Designing a minibinder against the 5'-nucleotidase SurE

This site on the 5'-nucleotidase SurE from an Oscillospiraceae bacterium poses a problem of mixed chemistry. Much of it is built from loops, where prolines and aromatic rings lie among charged side chains and exposed backbone groups. A binder has to cover the nonpolar surfaces while giving the polar groups either a partner or access to water.

Target sequence: MAMRILVTNDDGMHAPQLIPLIECCKKYGEVFCVVPKNEQSGKSHGIELHSAFEAKRFDLCPDVTAWYVDSTPADCVRFAILGLHEKFDLVISGINKGLNIGTDMIYSGTVGAACEANALGVNAMAISVSPDDYPNATAHLDKAFTFIFENVLFDKNPIYNVNLPASPKGILITRQGGPYYSDDFPHIGNNMYRPTGTCVYQSSDDISLDTDAVFSGYISITPITFDRTNYRVYDTLKSLNK

Starting minibinder, 76 residues: MEWEEMSLKLRYHYSLALWLLEDYERALEDKRLGRWSRVSSKIRGMSEEELKEAIRKTKWKIEKVEDGELKAEDFQ

Here is the predicted structure of the unmutated complex.
């Protein structure tokens, strides 16, 4: 089977786990790589609408076409599909240094690229790893891929957000948890403010939440959508349409 | 030695060293300012002295890779 896989990321063309991710992906298909030129942390689903940006082929690894794009992860996906007119069966965005669970998904360029892929009609997964295990991220990735493909998860949902803890003890299907950081912007003089954050995770005693699953040592696989409609509320309000 | 001249193994270790240096320097600054640092728990737990030594060693490694004095086989 010759599945065609687009690999992108949030951390850019020099991310240490980019090549190891590509090597894992080669077991499942032909790999095409389009990544940001520079780190794009915290850019969410941002795209460039006006300014030209550089996009150029570069030598990354054998038998893989690779481009860097001087823009966001979402624009890497858009450039590959809309600019280069390439077709893919799967987009893999990762491996991100740092978890993208709970409400942090909002800020994630890693998750944003996966959502953009699906908006363009392609199945996708976003892959993030605990900072405590980033150098060894691929040691557990094959287990996650095996689980996903053997259970045919892409027949059930087009986008999966995958988070790997350090030393995982299993795999759980999860739903999005709540916030687990306490953020502040202390004034440091001269009208300058410094973003500051502290992890304040507390267990909700609910391992179906991605936050509890990952902090309990499980690989968390969350089926997500980019559709932001609250259908439960929509269903109660739509009767107001006459 | 340029990125294009590096083997895949060397590129990995060079990139990891650059990434770690950034985290060590961030952690040292945060520790001196009394701030909780958004780095791995291992790095966050390092003393200021341990961080300074890690920075020195990592900078040396980066420089020696760039000079061509460290090769892929010098890494585990």
């Amino acid at each position: 089977m010759a599945m065609r896989i687009l690999v992108t990321n949030d951390d850019g063309m020099h991310a240490p786990q980019l090549i190891p991710l590509i090597e894992c992906c080669k077991k499942y298909g032909e790999v095409f790589c389009v990544v940001p030129k520079n780190e794009q942390s915290g850019k969410s689903h941002g795209i460039e609408l006006h300014s030209a940006f550089e996009a150029k082929r570069f030598d990354l690894c054998p038998d893989v076409t690779a481009w860097y794009v001087d823009s966001t992860p979402a624009d890497c996906v858009r450039f590959a599909i809309l600019g280069l007119h390439e077709k893919f069966d799967l987009v893999i965005s990762g491996i991100n240094k740092g978890l993208n669970i709970g409400t942090d998904m909002i800020y994630s360029g890693t998750v944003g690229a996966a959502c953009e892929a699906n908006a363009l009609g392609v199945n996708a997964m976003a892959i993030s790893v605990s900072p405590d295990d980033y150098p060894n991220a691929t040691a557990h990735l094959d287990k996650a891929f095996t689980f996903i493909f053997e259970n045919v998860l892409f027949d059930k949902n087009p986008i999966y957000n995958v988070n790997l803890p350090a030393s995982p003890k299993g795999i759980l299907i999860t739903r999005q948890g709540g916030p687990y950081y306490s953020d502040d912007f202390p004034h440091i003089g001269n009208n300058m403010y410094r973003p500051t954050g502290t992890c304040v995770y507390q267990s909700s005693d609910d391992i179906s939440l991605d936050t509890d699953a990952v902090f309990s040592g499980y690989i968390s696989i969350t089926p997500i959508t980019f559709d932001r409609t609250n259908y439960r509320v929509y269903d109660t309000l739509k009767s107001l349409n006459k | 030695m340029e990125w294009e001249e590096m083997s895949l193994k060397l590129r990995y270790h060079y990139s990891l060293a650059l990434w770690l240096l950034e985290d060590y320097e961030r952690a040292l600054e945060d520790k001196r300012l009394g701030r909780w640092s958004r780095v791995s728990s291992k790095i966050r737990g390092m003393s200021e002295e341990e961080l300074k030594e890690a920075i020195r060693k990592t900078k040396w490694k980066i420089e020696k890779v760039e000079d061509g004095e460290l090769k892929a086989e010098d890494f585990q």

The binder meets the site mainly through its first helix and the loop leading into its second. All structures and outcomes here are computed predictions, not bench measurements. Each variant is compared with the working design, meaning the best one so far.

1. The binder bearing V39W/S41Y is predicted to engage the target less tightly than the starting design does. Binder V39, in the loop, only grazes target P131, while binder S41, in the second helix, hydrogen bonds to target D132 through both backbone and side chain. With the aromatics in place, the binder cannot be placed reliably, so there are no new contacts to read. Crowding is a plausible cause, but neither swap can be blamed alone. Both are dropped.

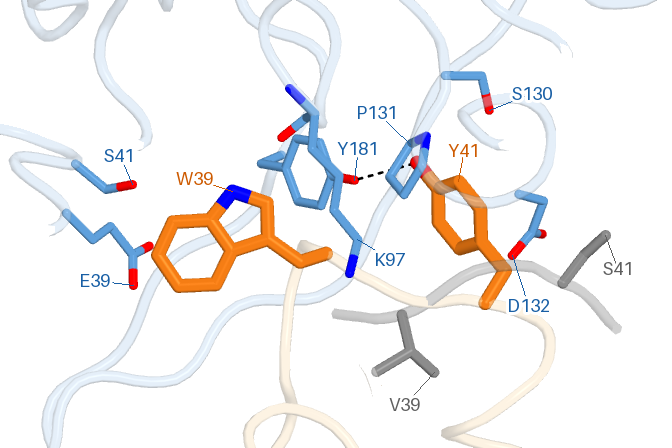
V39W/S41Y near target P131, D132 and Y181, with old side chains in gray, new ones in orange and target residues in blue. Here and below, any dashes link polar atoms that lie close in one sampled model; the discussion ignores those that don't recur across predictions.

2. W19Y seems to leave predicted affinity intact. Binder W19, on the first helix, lies against target P16, K97 and Y134, whereas tyrosine keeps only P16. Losing the other contacts costs nothing evident, which suggests that the broad indole ring adds little overall. The working design keeps W19.

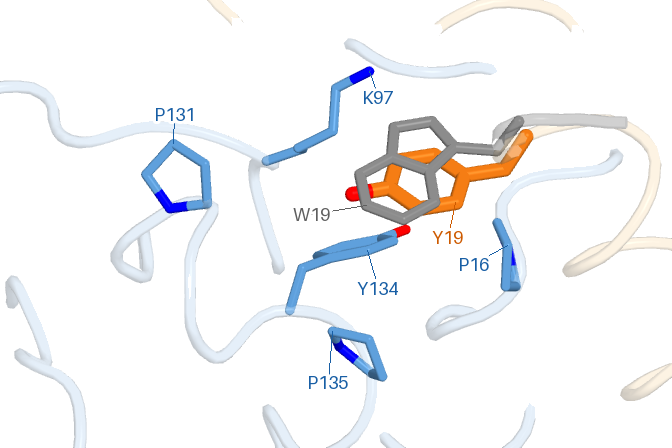
W19Y beside target P16, K97 and Y134.

3. The S41R variant shows essentially unchanged binding in the prediction. Arginine retains the backbone hydrogen bond to target D132 and replaces the hydroxyl's bond with a salt bridge and some packing. The cost of ordering and partly desolvating a long, charged side chain may cancel that gain. The swap is not kept.

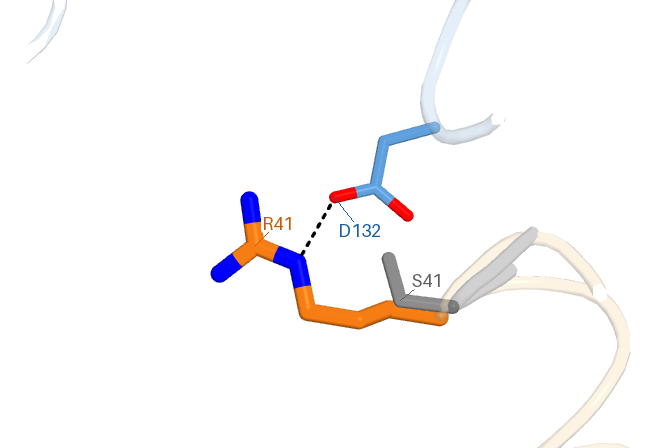
S41R next to target D132.

4. With W19S, the binder is expected to engage the target more tightly than the working design does. Serine still touches target P16, gives up Y134, and hydrogen bonds to K97 where tryptophan merely rested against it. Binder R11 and R35 also gain contact with target D59 and T196, respectively. Neither aromatic makes the bond to the lysine, so a hydroxyl held close to the helix probably suits this spot better than a ring. W19S enters the working design.

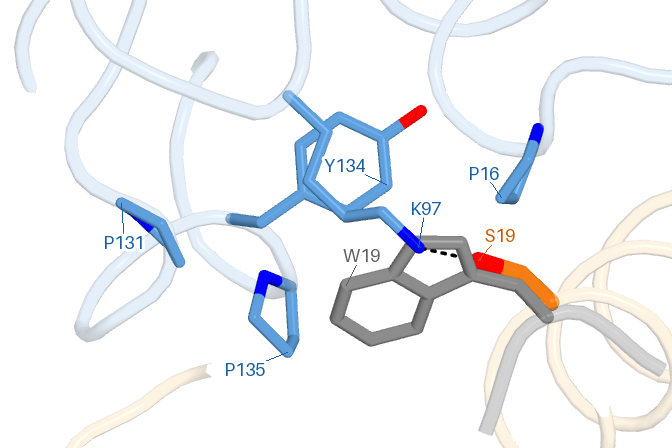
W19S with target P16, K97 and Y134.

5. W36R appears to diminish modelled affinity. Binder W36, in the loop, nestles against target Y181, T198 and C199. The arginine variant yields no trustworthy arrangement of the complex. A reasonable inference is that this uncharged patch favors a broad, rigid ring over a flexible cation. W36 stays.

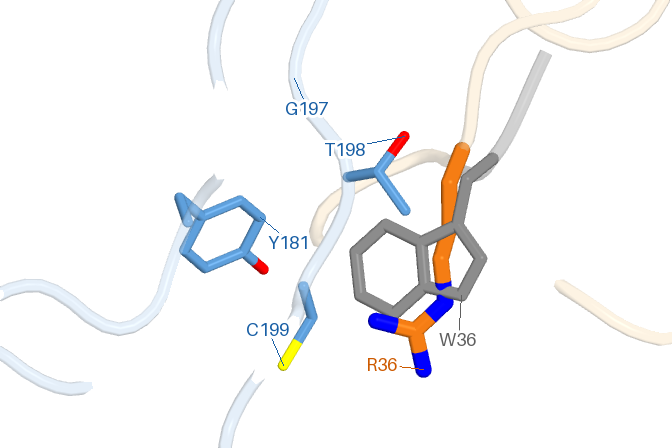
W36R among target Y181, T198 and C199.

6. The L8A/R38Q variant shows poorer predicted binding. Binder L8, on the first helix, touches target I19, C61 and P62, but alanine reaches only C61. In the loop, glutamine preserves binder R38's contact with target Y181 but loses its salt bridge to D183. Binder R11 also loses a salt bridge to target D59 while gaining contact with L60. Any of these losses could matter, and both swaps are discarded.

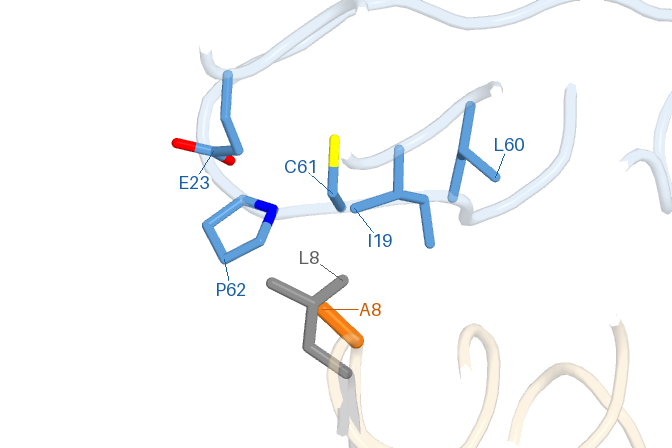
L8A facing target I19, C61 and P62.

7. The binder carrying L8S/R35E is computed to hold the target about as tightly as the working design does. Serine, like alanine, reaches only target C61, and binder R11 again loses its salt bridge. In the loop, binder R35 sits near the like charge of target R194, and glutamate turns that pairing into a salt bridge. Either this offsets the loss of leucine or neither swap matters much. Neither is carried forward.

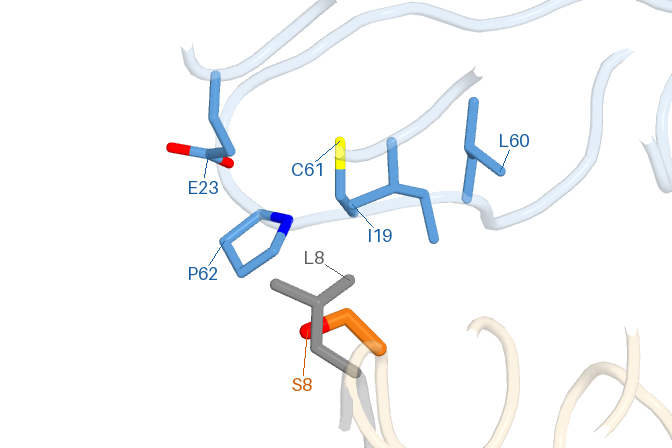
L8S alongside target I19, C61 and P62.

8. S15G seems to enhance predicted affinity. Binder S15, on the first helix, hydrogen bonds to the backbone of target H14 and touches P16, while glycine hardly meets either. These local contacts do not explain the gain. However, binder R11 now reaches target I19, and binder S19 adds a backbone hydrogen bond to target K97, so removing the side chain may let the helix settle more snugly. S15G joins W19S in the working design.

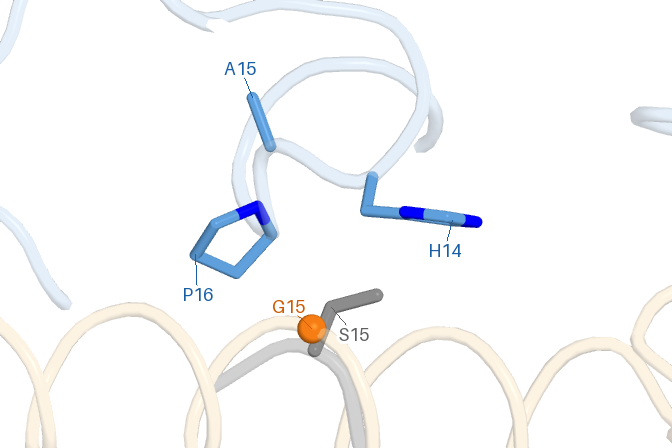
S15G opposite target H14, A15 and P16.

9. The D23Q/S40Q variant shows much poorer binding in the model. Binder D23, on the first helix, forms a salt bridge with target K97, and binder S40, in the loop, fits against target P131 and D132. The variant has no dependable modelled placement. One swap removes the lysine's countercharge and the other lengthens a small contact residue, so either or both could be responsible. The working design stands.

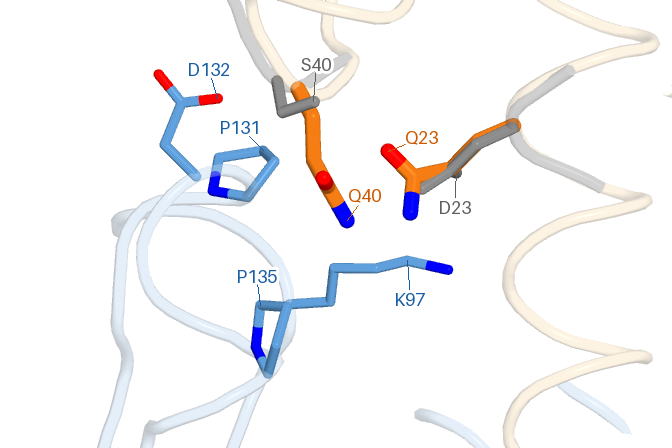
D23Q/S40Q with target K97, P131 and D132.

10. The binder bearing R35W/S41R is predicted to engage the target about as tightly as the working design does. Tryptophan spreads across target P186, I188, R194 and T196 but gives up arginine's hydrogen bond to the P195 backbone. Target R194 gains salt bridges with binder E29 and D30 and loses contact with binder L33. Binder R41 again pairs with target D132. The added contacts bring no clear net benefit, and the swaps are not kept.

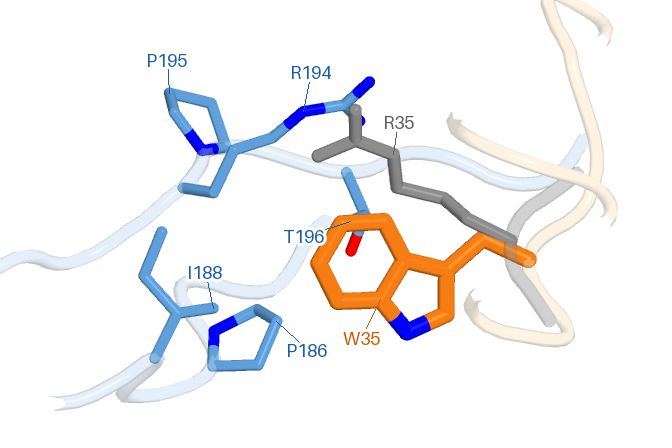
R35W near target P186, I188, R194 and T196.

11. R35L appears to leave computed affinity intact. Leucine keeps contact with target R194 and T196 and removes the like-charge pairing, and binder E29 and D30 again bridge to target R194. The hydrogen bond to the target's P195 backbone is lost, which may balance those gains. This position looks tolerant of quite different side chains, and R35 remains.

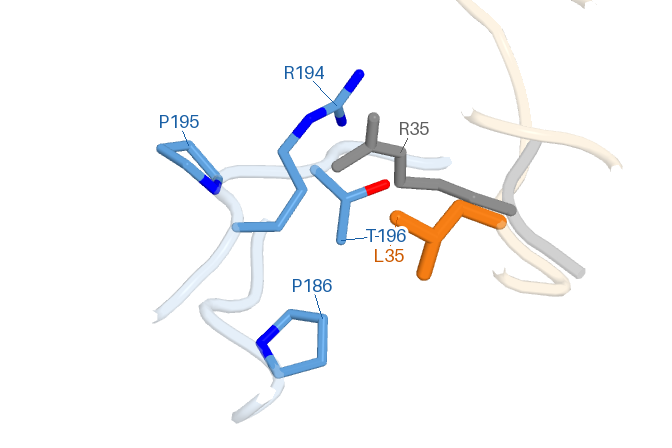
R35L beside target R194, P195 and T196.

12. The L16Y/S41D variant shows weaker predicted binding. On the first helix, tyrosine keeps binder L16's contact with target P16 and adds P135, while binder R11 loses touch with target I19. Aspartate retains the backbone hydrogen bond to target D132 but puts a negative charge beside it. Repulsion would fit the tolerance for serine and arginine there, although the tyrosine's effect is not isolated. Both swaps are dropped.

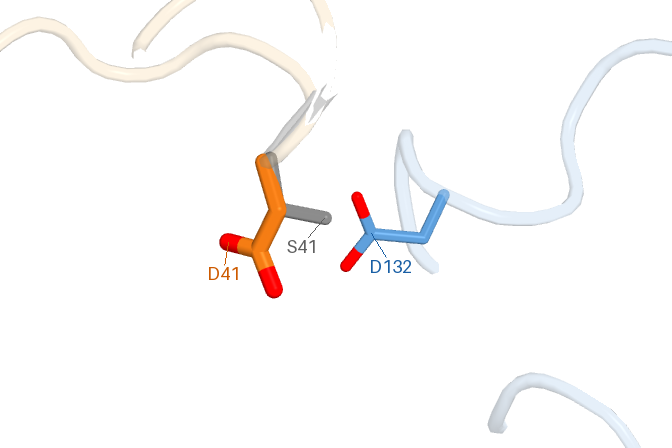
S41D next to target D132.

13. With R38M, the binder is expected to engage the target less tightly than the working design does. Methionine still lies against target Y181, but the salt bridge to target D183 disappears, with no changes in contacts elsewhere. This single swap points to the charge as a useful part of binder R38, and suggests that the same loss contributes to the L8A/R38Q result. R38 is retained.

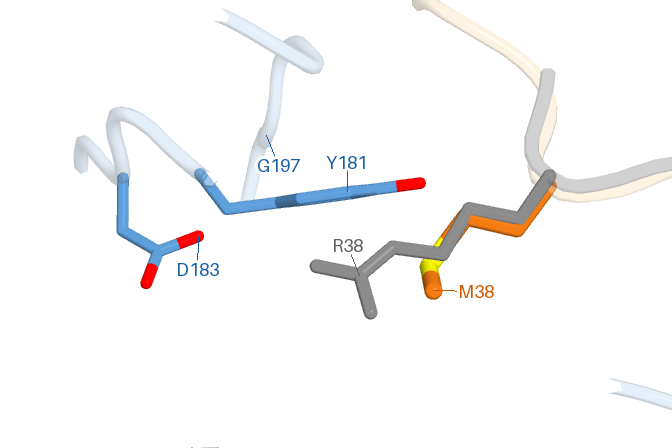
R38M with target Y181 and D183.

14. Y12N/G15F seems to diminish predicted affinity sharply. Binder Y12, on the first helix, covers target P16 and P20, while asparagine keeps only P20. Phenylalanine presses against target H14 and P16, where glycine makes little contact. Binder L16 gains target P135, but binder W3 and R11 lose their hydrogen bonds to the backbone of target D59. Bulk at binder position 15 may displace the helix, consistent with S15G, though losing the tyrosine could also hurt. Neither swap is kept.

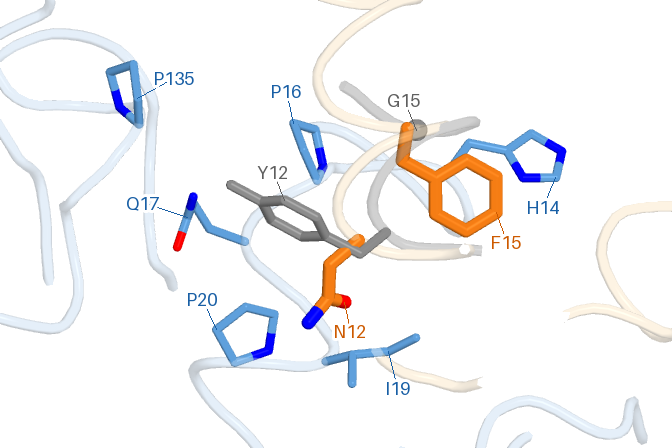
Y12N/G15F facing target H14, P16 and P20.

15. The W3F/R11K variant shows better binding in the prediction. In the binder's N-terminal loop, phenylalanine keeps tryptophan's contacts with target H14 and F58 and adds L60, but loses the hydrogen bond to the D59 backbone. On the first helix, lysine still touches target I19 and bonds to the D59 and L60 backbones, giving up arginine's packing there and its D59 salt bridge. Binder E4 now meets target F58 and bonds to the D59 backbone, despite the nearby like charge. Smaller side chains may fit this target loop more closely, but the credit cannot be divided. Both swaps are kept.

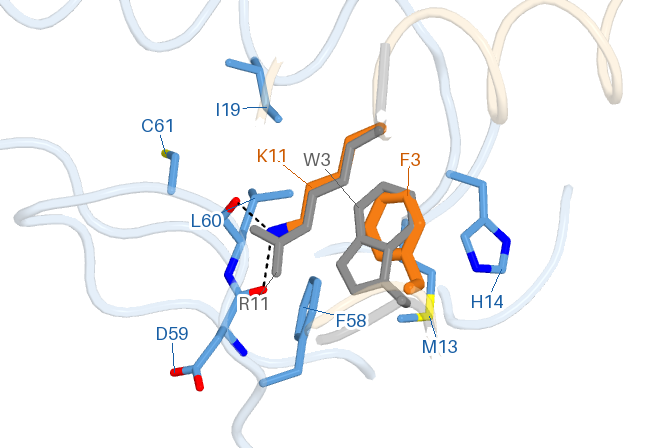
W3F/R11K among target H14, I19, F58, D59 and L60.

The best design overall is W3F/R11K/S15G/W19S, which has a confidently modelled interface and is predicted to bind far better than the start.

Final sequence: MEFEEMSLKLKYHYGLALSLLEDYERALEDKRLGRWSRVSSKIRGMSEEELKEAIRKTKWKIEKVEDGELKAEDFQ

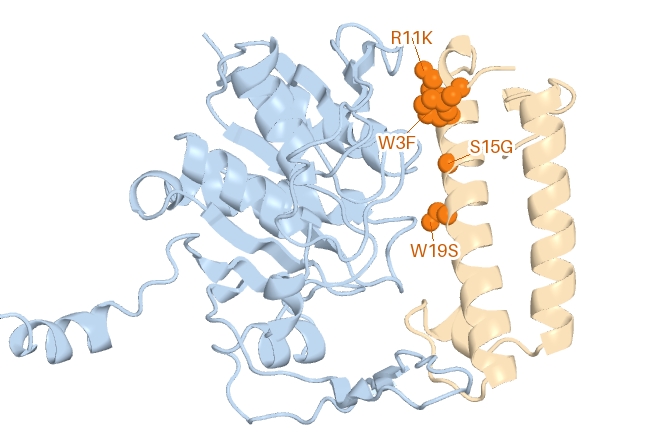
The whole final complex, with the target in pale blue, the binder in pale orange and the side chains of W3F/R11K/S15G/W19S as orange spheres.

For this target, the predictions favor small residues where the binder's first helix crosses target P16: glycine at binder position 15, and at 19 a serine that can hydrogen bond to target K97. Nearer the N-terminus they favor binder F3 and K11 together, supplying a ring for target F58 and L60 and a donor for the neighboring backbone. In the binder's central loop, they favor tryptophan at 36 against target Y181, T198 and C199, and arginine at 38 opposite target D183.

Binder Y12, D23 and S40 look worth preserving, though that evidence comes from paired swaps. Binder position 35 appears permissive, and 41 accepts serine or arginine. The predictions argue against putting arginine at 36 or removing the charge at 38 and, less certainly, against bulk at 15, aromatics at both 39 and 41, or an acid facing target D132.